Client: The target is 4-carboxymuconolactone decarboxylase from Pseudomonadota.

Target sequence: MVDISDLHARGLRRRQKMFGEGDVAKRMAAAGDFGTPLQDIINAYVYGDVWERSGLSDQIRSLVMLGITAASSKPAEFRVHAKGALANGCTAAQVQDVLLLVAMYCGIPAAIETSKIAAEVFGDAPPEG

Starting binder sequence: NNFKSPEDVLEAVKKLREAAKHIKDPEEKKKAVKAYEKVADEIAEYLDKLEEEFYELSPKHGQWSPEAIKVFLQFMEVLFALVQLRRAIRALKQ

Here is the predicted structure of the unmutated complex.
Amino acid sequence: MVDISDLHARGLRRRQKMFGEGDVAKRMAAAGDFGTPLQDIINAYVYGDVWERSGLSDQIRSLVMLGITAASSKPAEFRVHAKGALANGCTAAQVQDVLLLVAMYCGIPAAIETSKIAAEVFGDAPPEG
Amino acid sequence: NNFKSPEDVLEAVKKLREAAKHIKDPEEKKKAVKAYEKVADEIAEYLDKLEEEFYELSPKHGQWSPEAIKVFLQFMEVLFALVQLRRAIRALKQ
Repeated sequence: MVDISDLHARGLRRRQKMFGEGDVAKRMAAAGDFGTPLQDIINAYVYGDVWERSGLSDQIRSLVMLGITAASSKPAEFRVHAKGALANGCTAAQVQDVLLLVAMYCGIPAAIETSKIAAEVFGDAPPEG
Repeated sequence: NNFKSPEDVLEAVKKLREAAKHIKDPEEKKKAVKAYEKVADEIAEYLDKLEEEFYELSPKHGQWSPEAIKVFLQFMEVLFALVQLRRAIRALKQ
């Protein structure tokens, strides 16, 4: 394990806030010994640096990640970031607008696939009153 | 499932969401949840039909026809309405 002290600790806290401690622990455990160095880099630099930057709000960064994962045909990562977008306060309407852009610029089938994933994530969310 | 158009779905969901605001009795909530879940299943079936219709409208020269794009936009509208209905069902279960 790479010792990436302050960045790693900050990144892990943010990742857990966005995705839940249980889900983060499962993902890190699934990486095993082979994948642990990458998980340390992800915690430190993706979540400890990139996600801590102020140029985009957390909501906007989540919407950008949904566009990226939908356009790159990564449905497992799209589902992860749909949960993160919900945790960061994105609305179903905002996600729908992102997926309309994906449909027009990247392909309608990709948007259909990811829209069904988003509908599951946002349809199962607790009511916000 | 008797939905004939996306507008039928949108109107049904609008009515069900409005009615849900006035249901306070726990037994009425349980009945409403069962009824609303059946409607949600019917909407999901209608979505499957829209998706099938979209893929039956083959692209020409690598481009989707205006008809295919219209069906896709209807699919997105209906899917959004389904999300709103499922959230209303969640609210009734509390």

Consultant: The structures are predictions, and every change in binding comes from a computational model that scores them, so nothing here is measured.

Client: What happens with A91M in the binder?

Consultant: It is predicted to be neutral. A91, near the end of the binder's third helix, rests against the target's P127, whereas the longer methionine only grazes that proline. Elsewhere, binder R87 gains a hydrogen bond to the backbone of target F122, and binder M76 loses its packing on target Q96. The starting design remains the current lead.

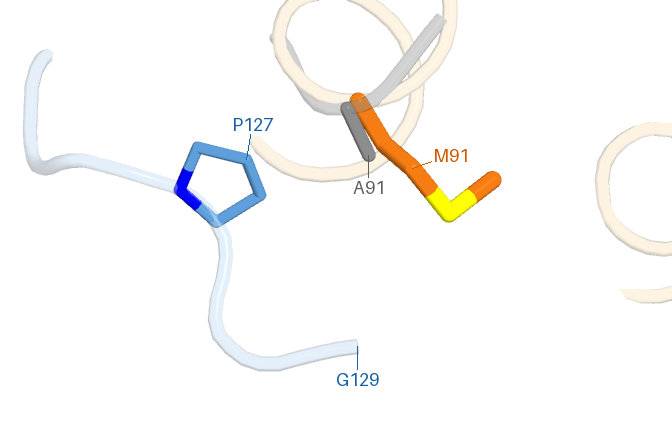
A91M is shown with target P127 and G129, with the old side chain in gray, the new one in orange and the target's residues in blue. Dashes in these pictures mark polar contacts in a single prediction; only those that persist from model to model count as bonds in the text.

Client: And A91G, at the same position?

Consultant: That is a far better predicted binder, and it becomes the current lead. Glycine also gives up most of the contact with target P127, and binder M76 again comes off target Q96, while binder R87 now packs against target E128. These contacts do not explain so large a gain. Glycine may give the helix end more freedom or leave room for the target's tail, but that is an inference.

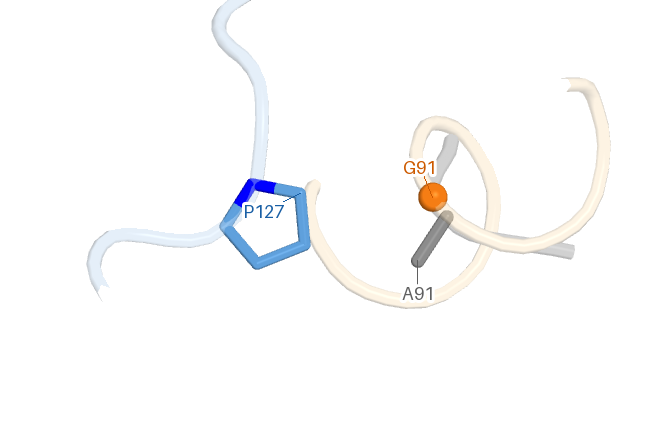
A91G is shown with target P127.

Client: What does W64Y do?

Consultant: It is computed to be favorable. In the loop between the binder's second and third helices, tryptophan lies against target M104, G107 and I108. Tyrosine keeps the packing on M104 and I108 and adds hydrogen bonds to the backbone of A103 and G107. An aromatic ring with a hydroxyl plausibly suits this spot, where a target helix ends and leaves backbone groups available beside nonpolar side chains. Y64 joins G91 in the current lead.

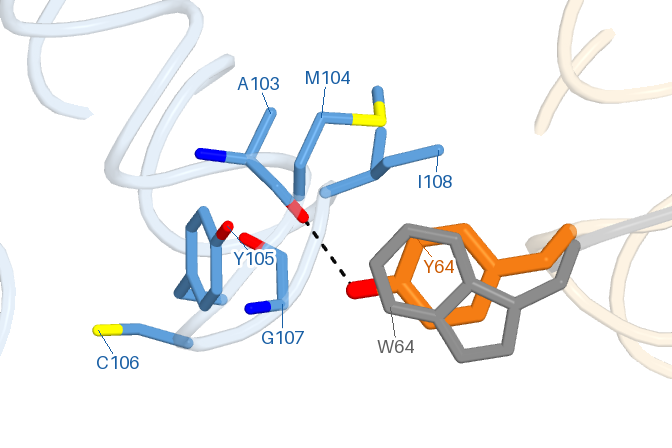
W64Y is shown with target A103, M104, Y105, C106, G107 and I108.

Client: How does R90M fare?

Consultant: The calculation finds little difference, so the current lead keeps its arginine. R90, on the binder's third helix, makes a salt bridge with target D124, hydrogen bonds to its backbone and packs on A125. Methionine loses the polar interactions but lies against both residues, and binder R87 picks up a hydrogen bond to the A125 backbone. A long neutral side chain can apparently stand in for the charged one.

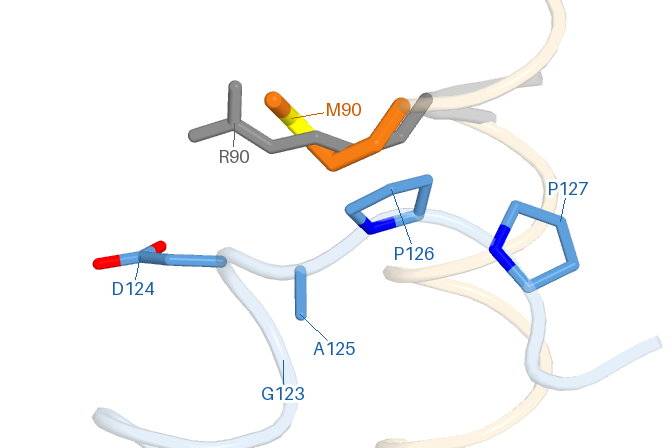
R90M is shown with target residues G123 through P127.

Client: What about R90D?

Consultant: It is predicted to be deleterious and is not kept. Aspartate makes only glancing contact with target G123, D124 and A125, so it has neither arginine's salt bridge nor methionine's packing. It also brings a negative charge near D124. Short reach and charge repulsion could both contribute.

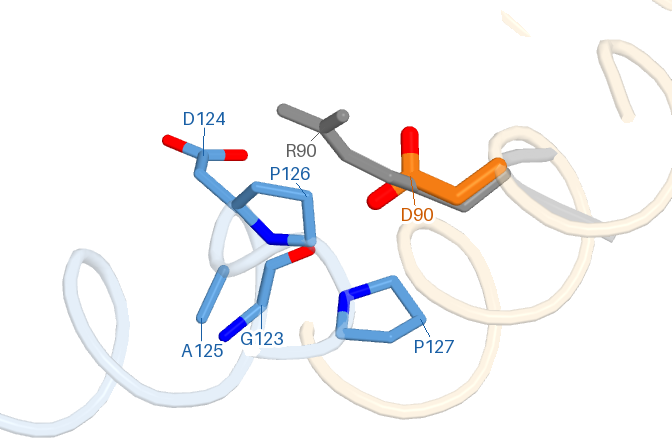
R90D is shown with target residues G123 through P127.

Client: How does E77Q compare with the current lead?

Consultant: It is about level by the score, and E77 stays. This position on the binder's third helix is at the edge of the interface, where glutamate and glutamine alike just brush target Q96. With so little contact, the charge seems to matter little.

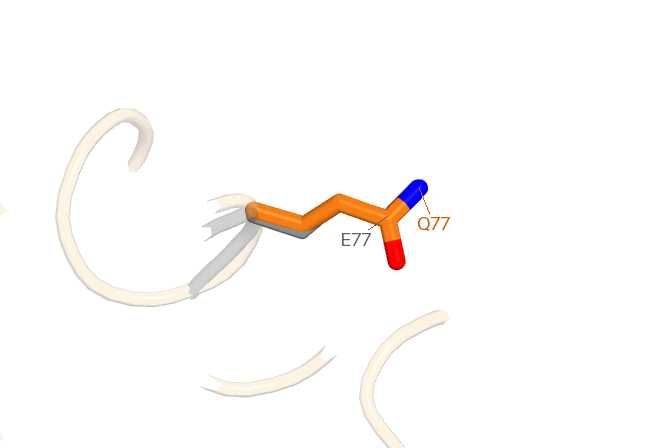
E77Q is shown with no target residue close enough to be drawn.

Client: What is the result for E51Y?

Consultant: It is strongly disfavored by the calculation. E51, on the binder's second helix, packs on target I112 and forms a salt bridge with K116, although it also sits near the negative E113. Tyrosine retains the I112 contact but loses the bridge. Binder Y55 also comes away from target P109 and I112, and binder Q63 loses its hydrogen bond to the I108 backbone, while binder R87 gains packing on target P127. The missing charge and the ring's bulk may both unsettle this region. The current lead is unchanged.

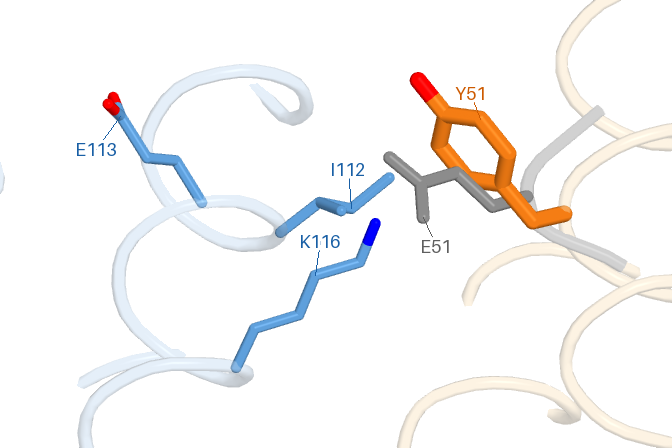
E51Y is shown with target I112, E113 and K116.

Client: And E51W?

Consultant: It is a much poorer predicted binder, so E51 stays. The model cannot place this binder on the target with confidence, which leaves no reliable new contacts to describe. Like tyrosine, tryptophan is bulky and cannot form a salt bridge with target K116, though these trials cannot separate size from charge.

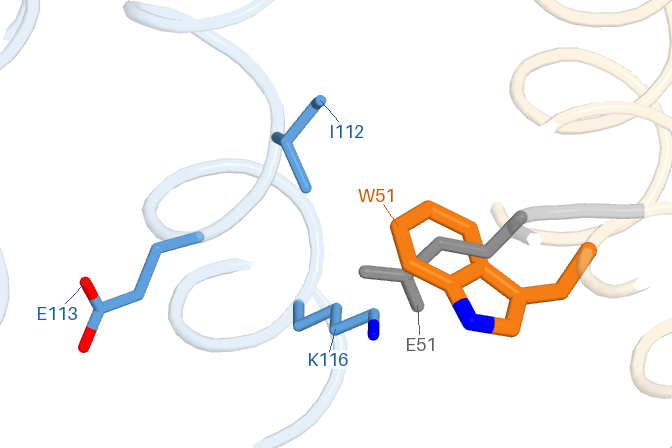
E51W is shown with target I112, E113 and K116.

Client: What does Y64N give?

Consultant: It is inferior by the score, and the current lead keeps Y64. In this binder loop, asparagine loses the hydrogen bonds to the backbone of target A103 and G107 and the packing on M104, and hardly reaches I108. Binder Q63 and M76 also lose hydrogen bonds, to target I108 and Q96 respectively, and binder F80 leaves target A93. Polarity alone seems insufficient, since the ring probably supplies both nonpolar surface and reach.

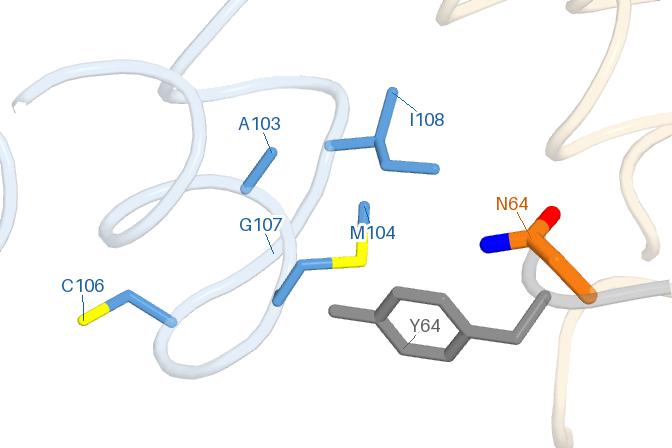
Y64N is shown with target A103, M104, C106, G107 and I108.

Client: What happens when Y55L, F72K and V83A are made together?

Consultant: The combination is predicted to be highly deleterious and is dropped. No dependable binding arrangement emerges. In the current lead, Y55 on the second helix covers target P109 and I112. On the third helix, V83 meets target A119 and F122, and F72 nestles among target L100, A103, M104, I108, A111 and I112. Burying lysine in that nonpolar patch would be costly, but the other mutations shrink packing side chains, so none can be singled out.

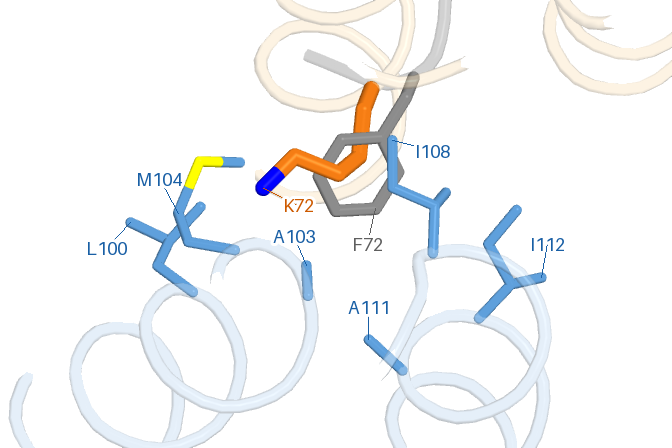
F72K is shown with target L100, A103, M104, I108, A111 and I112.

Client: How about Q63V, E77S and V83H?

Consultant: That set is computed to be very unfavorable, and the current lead stands. The binder's placement is again too uncertain to read contacts from. Q63, in the binder's loop, had a hydrogen bond to the backbone of target I108, which a valine side chain cannot make. Histidine is larger and more polar than the valine that fitted against target A119 and F122. Binder E77 had little contact to lose, but the mutations' separate effects are unknown.

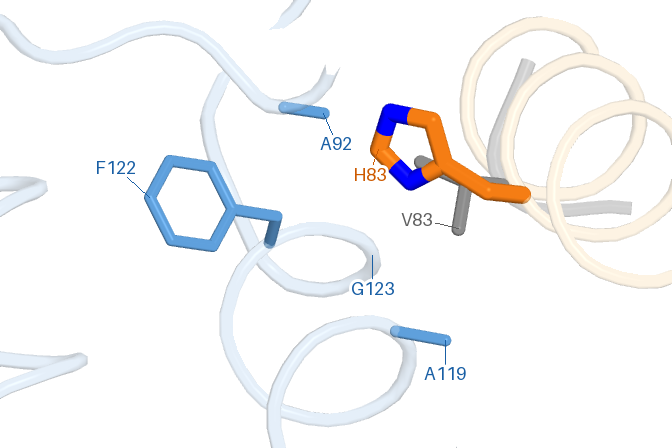
V83H is shown with target A92, A119, F122 and G123.

Client: What comes of Q84Y, R87Q and R90K?

Consultant: Together they are favored by the calculation, and all are carried into the current lead. They lie along the binder's third helix. Y84 packs on target A92, which glutamine only skimmed. R87 lay against target A125, whereas Q87 packs along P126, P127 and E128 and hydrogen bonds to E128 and the F122 backbone. K90 keeps the salt bridge with target D124, loses the backbone hydrogen bond and packs on D124, A125 and P126.

Binder M76 loses its hydrogen bond to target Q96, and binder F80 its contact with target A93. Broader coverage of the target's tail may outweigh those losses, though no single mutation can take the credit.

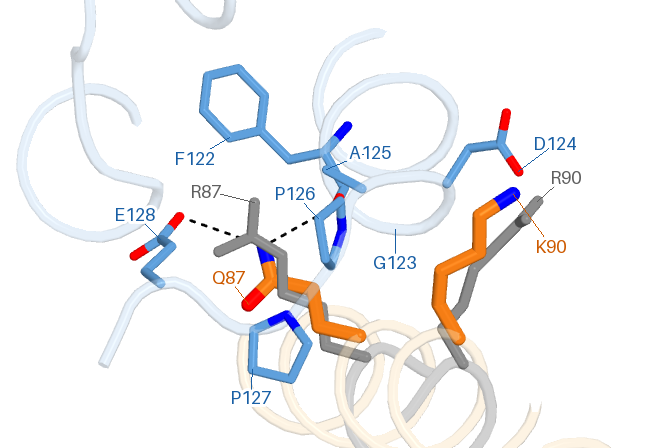
R87Q and R90K are shown with target residues F122 through E128.

Client: What about L79D, A88G and K90T?

Consultant: This variant is a poorer predicted binder and is set aside. On the binder's third helix, L79 packs on target S115 and A119, and aspartate trades that for a hydrogen bond to S115. T90 still meets target A125 and P126 but loses D124. Position 88 scarcely contacts target P127 either way. Binder M76, Y84 and Q87 also lose packing on target S115, A92 and P127, respectively. The new hydrogen bond probably does not repay the lost packing and the cost of a partly buried charge, but the causes cannot be separated.

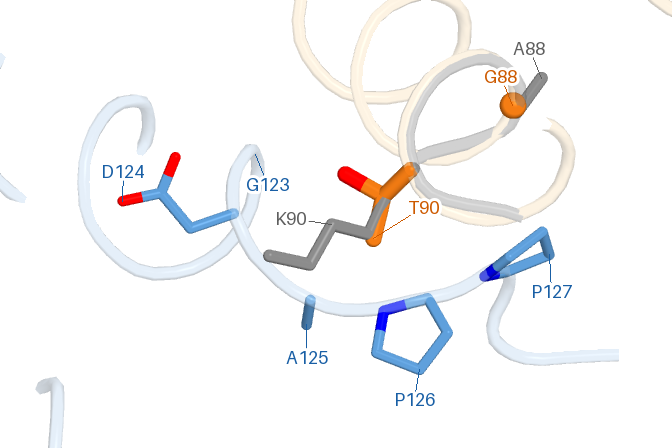
K90T and A88G are shown with target residues G123 through P127.

Client: How do Y64T, M76L and E77D fare?

Consultant: They are computed to be unfavorable as a group, and none is kept. Threonine in the binder's loop loses tyrosine's hydrogen bonds and packing, leaving a faint contact with target I108. On the third helix, L76 keeps target L100 but exchanges S115 for Q96, and D77 gains a hydrogen bond to Q96. Binder F80 gains target L99, while binder Y55, Q63 and F72 lose contacts with target P109, I108 and L100, respectively. The loop's losses resemble those of Y64N, which makes Y64T a plausible contributor.

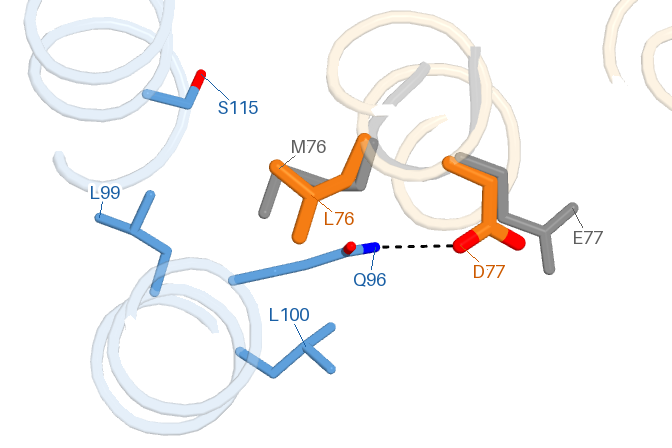
M76L and E77D are shown with target Q96, L99, L100 and S115.

Client: What does K90W do?

Consultant: It is predicted to be neutral, so the current lead retains K90. Tryptophan covers target D124, A125 and P126 as lysine does, without the salt bridge, and binder Q87 gains a hydrogen bond to the backbone of target E128. As with methionine, enough side chain to lie along the tail appears to make a positive charge optional.

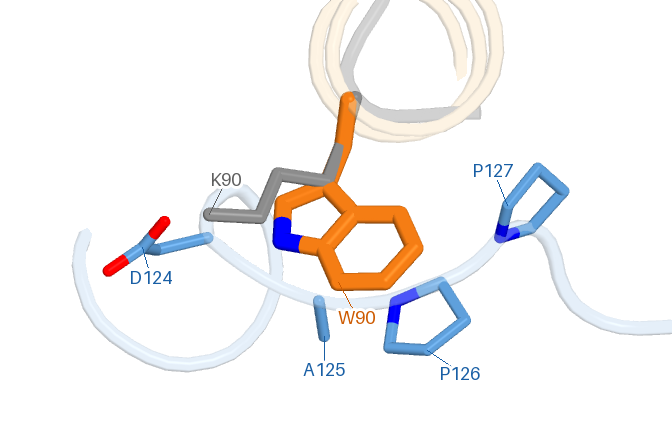
K90W is shown with target D124, A125, P126 and P127.

Client: And F80L, R86A and Q94I?

Consultant: The calculation neither favors nor disfavors them, and the current lead stays. On the binder's third helix, L80 keeps phenylalanine's contacts with target A92 and Q96 and adds A93, while A86 packs on target G123 as arginine did. At the binder's terminus, Q94 only brushed target P126, and isoleucine finds no lasting contact. Binder M76 regains packing and a hydrogen bond with target Q96, while binder Y84 loses target A92. The packing is largely preserved, which may explain the tolerance.

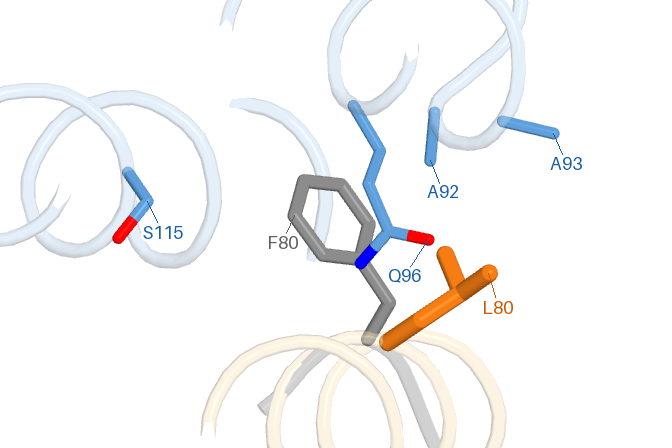
F80L is shown with target A92, A93, Q96 and S115.

Client: Which design is best overall?

Consultant: The one carrying W64Y, Q84Y, R87Q, R90K and A91G. It is a far better predicted binder than the start, and its modelled interface is confident.

Final binder sequence: NNFKSPEDVLEAVKKLREAAKHIKDPEEKKKAVKAYEKVADEIAEYLDKLEEEFYELSPKHGQYSPEAIKVFLQFMEVLFALVYLRQAIKGLKQ

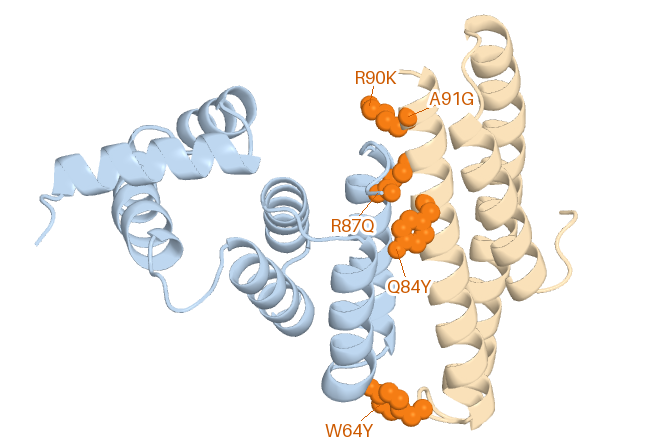
The final complex is shown with the target in pale blue, the binder in pale orange and the side chains that differ from the start as orange spheres.

Client: So what does this target want from a binder?

Consultant: The predictions favor a nonpolar core over the target's helices. Binder F54, Y55, F72 and F75 surround target I112, with F72 reaching across to L100 and M104. Binder M76, L79, F80 and V83 extend the packing toward target S115, A119, A92 and F122. That picture rests on modelled contacts and combined mutations, and F54 and F75 are never varied.

Around the core, they favor glutamate at binder position 51, facing target K116, and tyrosine at 64, where it both packs and hydrogen bonds to the target's backbone, as does neighboring Q63 through its hydrogen bond alone. Near the target's tail, they favor glycine at 91 and a long or large side chain at 90, with Y84, Q87 and K90 supported as a set. Position 77 tolerates glutamine, and 80, 86 and 94 accept a joint change.

The predictions argue against large aromatics at 51, short polar residues at 64 and aspartate at 90. Less certainly, they also disfavor charged or polar replacements at the core positions 72, 79 and 83.